# A helical minibinder against a Hymenobacter STAS/SEC14 domain-containing protein

The starting design is an 80-residue minibinder whose first helix lies across its target, a STAS/SEC14 domain-containing protein from Hymenobacter, with two more helices in support. Every structure and binding effect described here, however reasonable it looks, comes from calculation rather than measurement.

Target sequence: MYHALPARDFLDLTYRDDVCFIINRILRPLAPTEAQEAYALMLDAANQHGCQHWLIDLRRHNTYEPEMLTTFFPQAGDQPGKLTYLAYLVSPMLLADIEGQEDTPLPSHYDNLPFRVQLFVDELAAQEWLTSNH

Starting binder sequence: MSEEEREDRKLLVKIAGGLIALILWFRRRRMSEEELRREAESALEFLRNKFNLTEEEVEEIRRMVEEDLEEILEVKRARQ

Predicted structure:
Amino acid sequence: MYHALPARDFLDLTYRDDVCFIINRILRPLAPTEAQEAYALMLDAANQHGCQHWLIDLRRHNTYEPEMLTTFFPQAGDQPGKLTYLAYLVSPMLLADIEGQEDTPLPSHYDNLPFRVQLFVDELAAQEWLTSNH
Amino acid sequence: MSEEEREDRKLLVKIAGGLIALILWFRRRRMSEEELRREAESALEFLRNKFNLTEEEVEEIRRMVEEDLEEILEVKRARQ
Repeated sequence: MYHALPARDFLDLTYRDDVCFIINRILRPLAPTEAQEAYALMLDAANQHGCQHWLIDLRRHNTYEPEMLTTFFPQAGDQPGKLTYLAYLVSPMLLADIEGQEDTPLPSHYDNLPFRVQLFVDELAAQEWLTSNH
Repeated sequence: MSEEEREDRKLLVKIAGGLIALILWFRRRRMSEEELRREAESALEFLRNKFNLTEEEVEEIRRMVEEDLEEILEVKRARQ
């Protein structure tokens, strides 16, 4: 079942209770304060529902800002042992930009992080990855 | 301290080290080695205060971060 959450003109945020996904669809390019608000709303929804699986659709925002993760995940220390999975859905052009800048964390960085990040150009693949890490 | 609390503190130390390493990774392109080291200590001080970390916990985090920073600096130098 889908649960529509508080809407913004830039954000479509839903909770799917059948698979425990928080789905964040960014509908246009965002100002930094809007991006911060989007992550705060997603975090609030994830905490409210105990949901550790996030789909983040950046295809219309077309900017990858992974440093934002470091701002919002100090709360992970409040619940050690909870691992959050973030599937970023990106355009092929954005993926090429990301790979060209080598912004992917080193493999050793993931050993201690309270989250796992994967980039996808295909939404079905992103959902399958989230489901497989339930 | 209970066994569960001890395990939670160990996980907290690992998470803190991982988050600091991630900060350094994303900032590696715009910061010098010295700036990255100062950034690591600043982040550690923030987490120390937020979670009331002991000196032993802080030293373990610092050791973890130094290992990761050495990897980051190797990558940074290889691309210059």

Along helix 1, the binder's L11, I15, L19, L22, I23, W25 and F26 cover a largely nonpolar target surface that includes P66, T70, F73, P80, P105 and L113. Arginines at the end of that helix meet target E67 and the loop around E102. Helix 2 touches target P74 and G77, while helix 3 reaches H109 and E102. All mutations are in the binder, and each candidate is built on, and compared with, the best design so far.

## Candidate 1: R79H

With R79H, at the end of helix 3, predicted affinity falls. Arginine forms a salt bridge with target E102, whereas histidine offers a hydrogen bond. A shorter, mostly neutral side chain is probably a poorer partner for this carboxylate, and R79 stays.

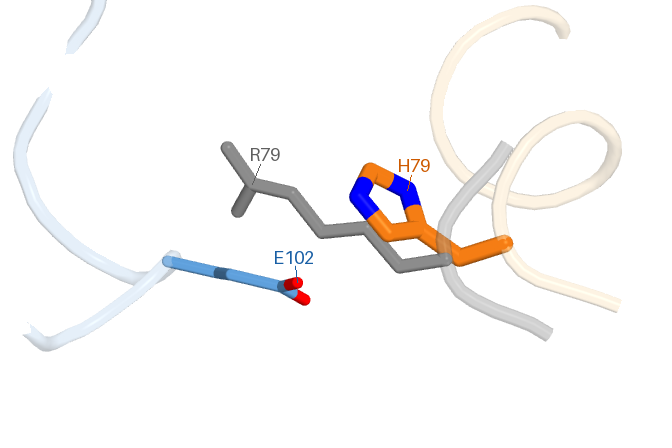
R79H beside target E102, with the old side chain in gray, the new one in orange and target residues in blue. The close-ups each come from a single predicted structure, whose polar contacts are dashed; some don't hold up in repeat predictions, and the text doesn't count them.

## Candidate 2: I15Y

The calculation favors I15Y, in helix 1. Isoleucine touches target P80 and P114. Tyrosine keeps both, extends to N112 and L113, and hydrogen-bonds to the P80 backbone. Its broad ring seems to bridge these loops better, and the mutation is carried forward.

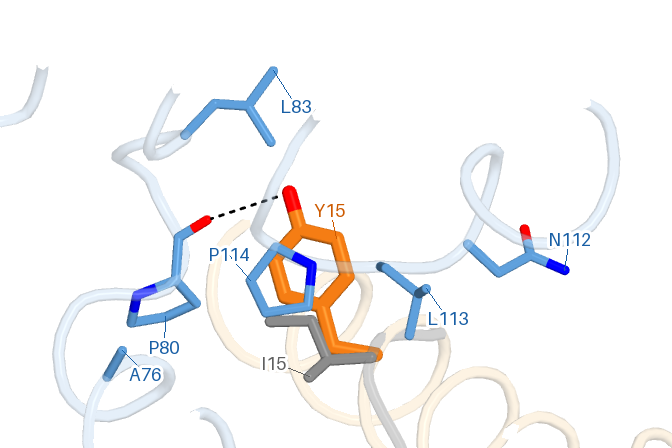
I15Y among target P80, N112, L113 and P114.

## Candidate 3: L19I

Predicted affinity rises with L19I, one turn further along. Both isomers rest against target F73 and L113, and isoleucine also reaches F115 in this model. Since size and hydrophobicity are essentially unchanged, the gain probably reflects shape. I19 joins Y15 in the best design so far.

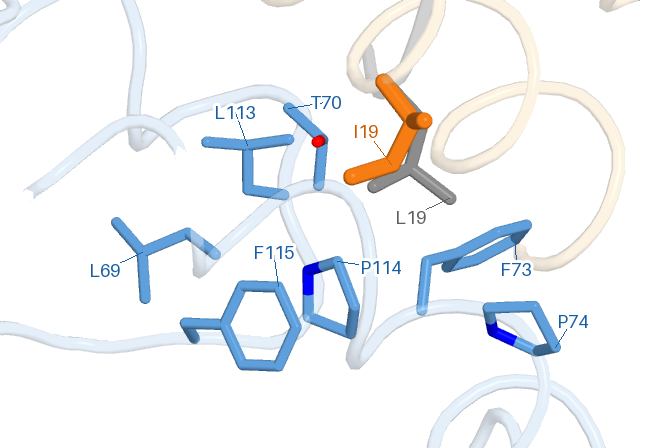
L19I near target F73, L113 and F115.

## Candidate 4: K14S

K14S, in helix 1, is disfavored by the calculation. Lysine lies along target N112 and hydrogen-bonds to the backbone of D111. Serine makes a hydrogen bond to N112 instead, which apparently does not make up for the longer side chain's reach. K14 remains.

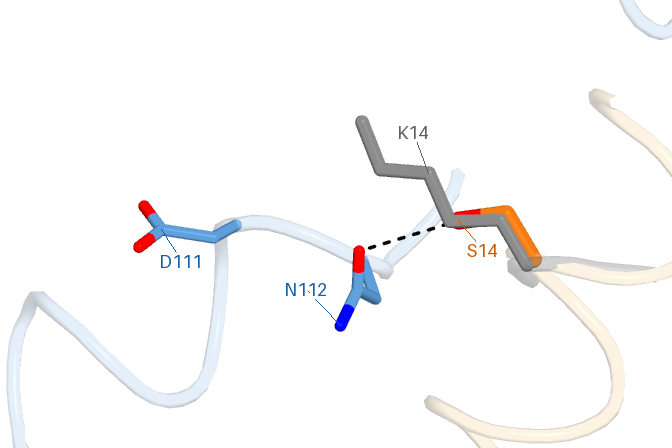
K14S beside target D111 and N112.

## Candidate 5: R28E

R28E, near the end of helix 1, makes predicted affinity fall steeply. Arginine hydrogen-bonds to the backbone of target E102 and pairs with D103. Glutamate finds no lasting partner, and the binder settles in another orientation. Repulsion from this acidic loop is a likely cause, and the mutation is dropped.

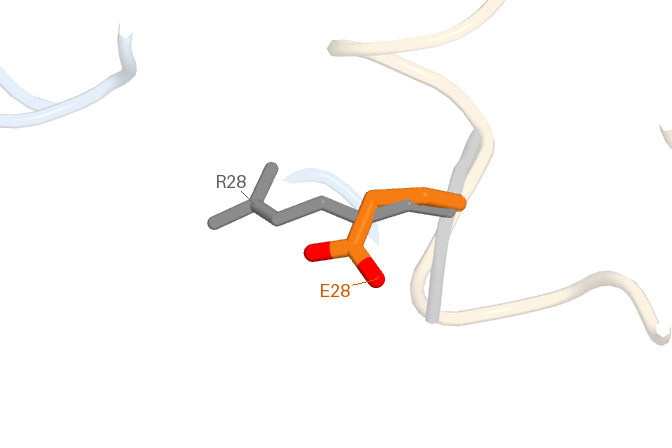
R28E with the old binder laid onto the new pose, and no target residue near enough to draw.

## Candidate 6: F26L+R27K

Together, F26L+R27K in helix 1 are favored by the calculation. Leucine keeps phenylalanine's contacts with target P66 and E67 but trades T70 and P105 for T104. Lysine gives up arginine's salt bridge to E67, and binder R30 loses its own. Binder L22 gains target L69, yet the contacts do not readily explain the improvement. Both mutations are kept, and neither can be credited alone.

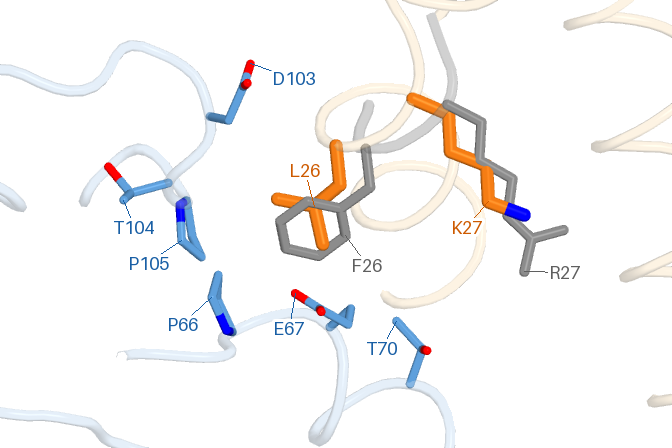
F26L+R27K near target P66, E67, T70, T104 and P105.

## Candidate 7: D8W

Predicted affinity falls with D8W, early in helix 1. Tryptophan touches target P80, just as aspartate does, so the large ring finds no new partner. Contacts elsewhere shift in both directions without giving a clear cause. D8 stays.

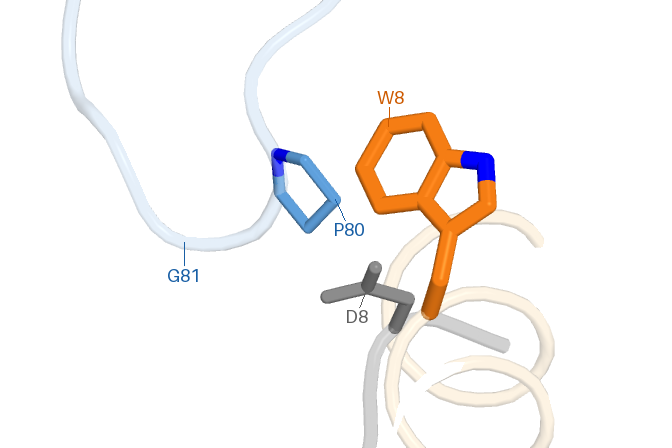
D8W beside target P80 and G81.

## Candidate 8: L11N+K50R

The calculation strongly disfavors L11N+K50R, in helices 1 and 2. Asparagine leaves leucine's place against target P80 and hydrogen-bonds to the G81 backbone. Arginine replaces lysine's packing against target P74 with a bond to its backbone. Binder Y15 also slips off P80. Exchanging nonpolar contact for hydrogen bonds may be costly here, though the two effects cannot be separated. Neither mutation is kept.

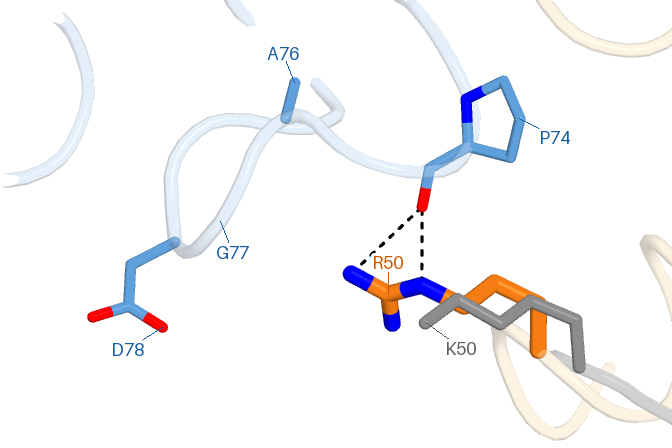
K50R near target P74, G77 and D78.

## Candidate 9: K14T

With K14T, predicted affinity falls sharply. Threonine still touches target N112 but, like serine, lacks lysine's bond to the D111 backbone. The contacts do not explain so large a penalty, although threonine's branched side chain is generally less comfortable in a helix. Lysine is retained.

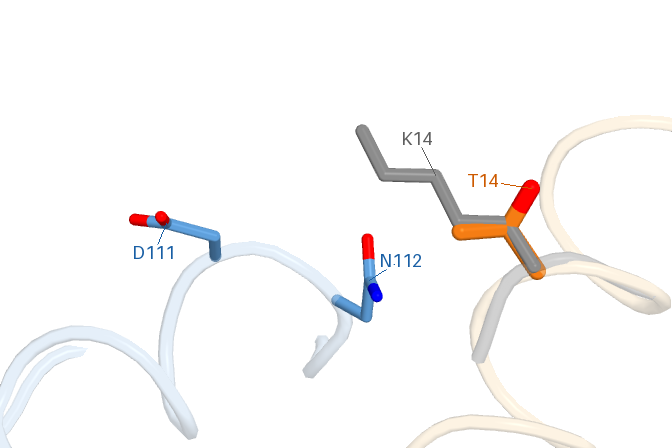
K14T next to target D111 and N112.

## Candidate 10: L26S

L26S is heavily disfavored by the calculation. Leucine covers target P66, E67 and T104, while serine only grazes E67. The salt bridge from binder R29 to target D103 also disappears. Position 26 appears to need nonpolar bulk, so L26 stays.

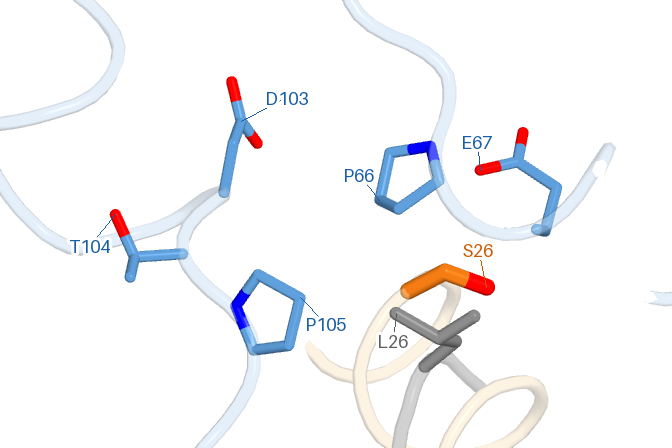
L26S near target P66, E67 and T104.

## Candidate 11: Y15N

A large fall in predicted affinity follows Y15N. In the best design so far, tyrosine spans target F73, P80, N112, L113 and P114; asparagine retains only F73 and P114. A small amide probably leaves much of this patch uncovered, and the mutation is set aside.

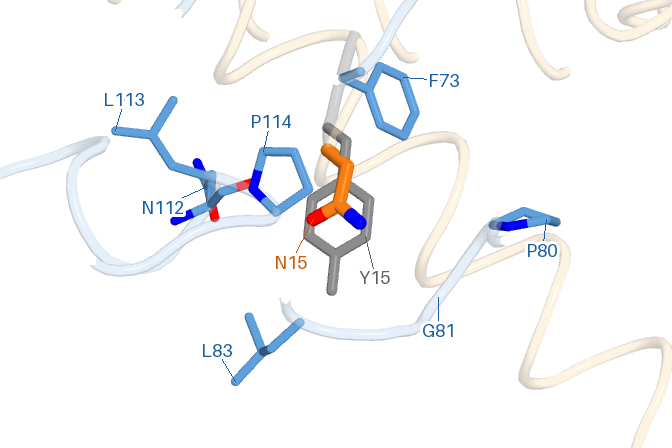
Y15N among target F73, P80, N112, L113 and P114.

## Candidate 12: D8E

The calculation disfavors D8E. Glutamate preserves both the negative charge and the contact with target P80. Binder L22 loses target L69, as it does with D8W, but that distant change is no clear explanation. Aspartate remains.

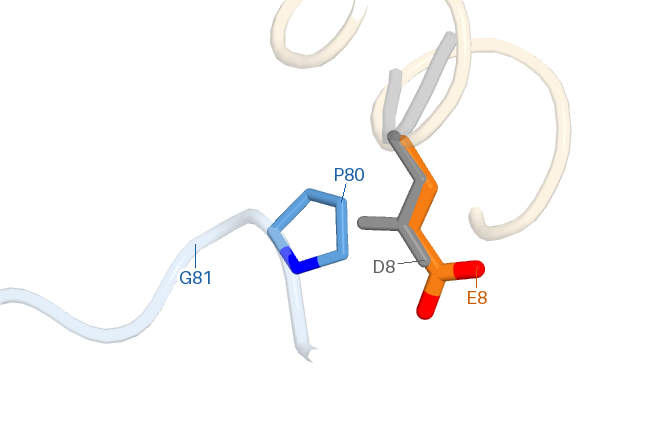
D8E next to target P80 and G81.

## Candidate 13: K14R+R79Q

Predicted affinity falls for K14R+R79Q. Arginine at 14 keeps lysine's contacts with target D111 and N112 and adds a hydrogen bond to N112. Glutamine at 79 loses hold of target E102. The missing salt bridge is a plausible cause, consistent with R79H, but K14R is not tested alone. The pair is discarded.

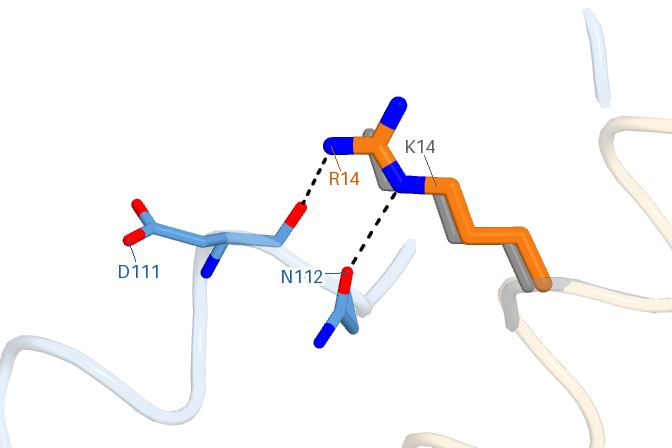
K14R beside target D111 and N112.

## Candidate 14: Y15Q+I23T

Y15Q+I23T, both in helix 1, are strongly disfavored by the calculation. Glutamine, like asparagine, keeps target F73 and P114 but loses P80, N112 and L113. Threonine merely brushes target T70, against which isoleucine sits firmly. Both mutations remove nonpolar surface, and their shares of the penalty are unknown. Y15 and I23 stay.

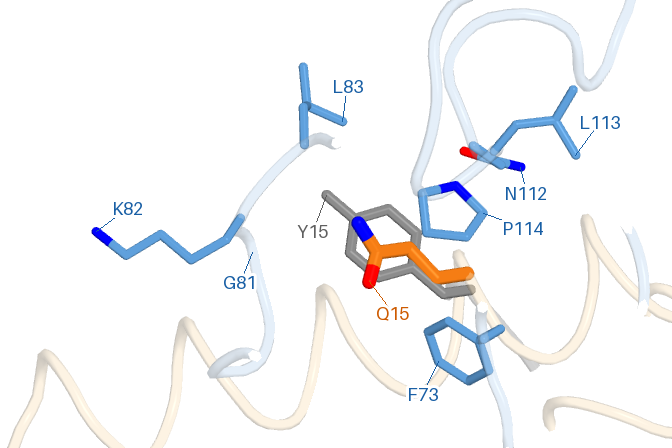
Y15Q among target F73, N112, L113 and P114.

## Candidate 15: I19G

Predicted affinity falls markedly with I19G. Isoleucine here fits against target T70, F73 and L113, whereas glycine makes only faint contact with the latter two. Neighboring binder Y15 also loses F73 and P80. Glycine probably both leaves a cavity and loosens the helix, so I19 is retained.

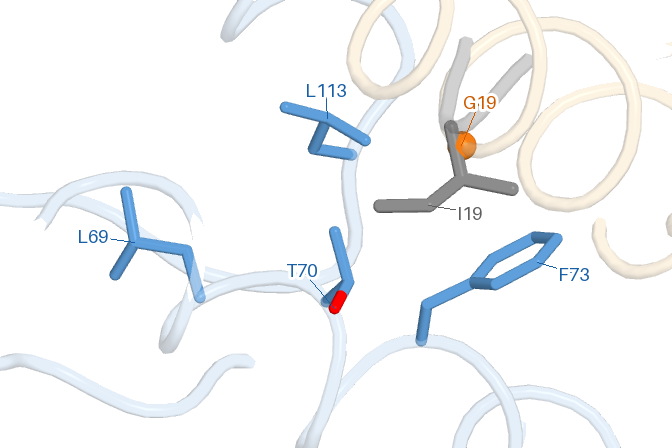
I19G near target T70, F73 and L113.

## Candidate 16: L22Y

With L22Y, in helix 1, predicted affinity rises. Leucine contacts target L69, T70 and P105. Tyrosine gives up T70, adds P66 and L113, and hydrogen-bonds to the P66 backbone. The site seems to have room for a ring whose hydroxyl can reach a polar partner. This becomes the best design so far.

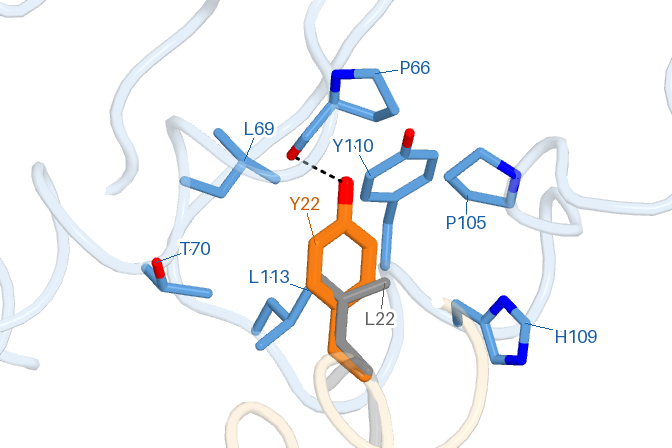
L22Y among target P66, L69, T70, P105 and L113.

## Candidate 17: R79E

The calculation strongly disfavors R79E. The salt bridge to target E102 vanishes, and glutamate makes no stable contact in its place. Binder Y22 also loses its bond to the P66 backbone. Like charges probably repel here, which would explain a larger penalty than with histidine. R79 stays.

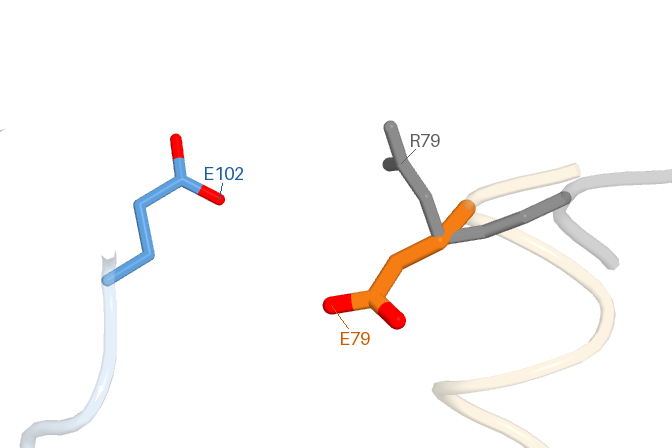
R79E near target E102.

## Candidate 18: D8Q

D8Q leaves predicted affinity essentially unchanged. Glutamine keeps aspartate's contact with target P80 and adds a hydrogen bond to the G81 backbone. The added bond brings no evident benefit, perhaps because water serves that backbone equally well. The mutation is not adopted.

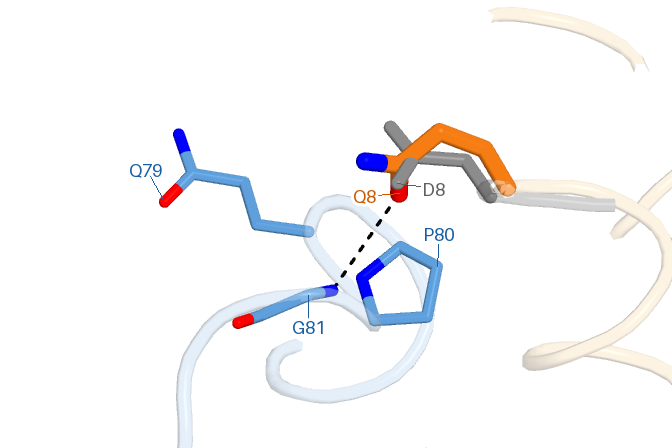
D8Q beside target Q79, P80 and G81.

## The overall best design

The overall best is candidate 16, which carries I15Y+L19I+L22Y+F26L+R27K. Its predicted affinity is far above that of the starting design, and its interface is modelled with confidence.

Final binder sequence: MSEEEREDRKLLVKYAGGIIAYILWLKRRRMSEEELRREAESALEFLRNKFNLTEEEVEEIRRMVEEDLEEILEVKRARQ

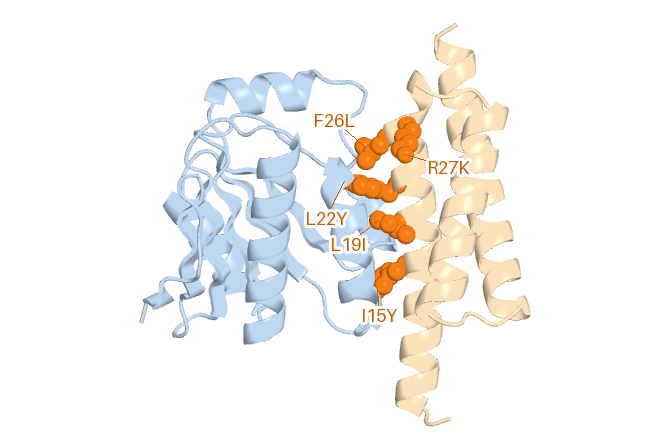
The whole final complex, with the target in pale blue, the binder in pale orange and side chains that differ from the start as orange spheres.

## What this target wants from a binder

The predictions favor a well-filled hydrophobic face on helix 1. Tyrosine suits binder position 15, spanning target F73, P80 and the N112 to P114 stretch, and position 22, where it lies between P66, L69, P105 and L113 and bonds to the P66 backbone. Between them, position 19 prefers isoleucine to leucine. Position 26 needs nonpolar bulk, and leucine serves there in combination with K27. Binder L11, I23 and W25, along with F46, L47, K50 and F51 of helix 2, complete the modelled surface, though none is tested alone.

Around this core, the calculation favors arginine at binder positions 28 and 79, facing the acidic target residues E102 and D103, which R29 also engages. Salt bridges to target E67 appear dispensable. Position 14 does better with lysine's long side chain than with serine or threonine, and no replacement tried at position 8 improves on aspartate.

The predictions argue against small or polar replacements at 15, 19 and 26, and against negative charge at 28 or 79. A new hydrogen bond alone is a poor guide: those that accompany a rise in predicted affinity at the mutated position come with broader packing as well.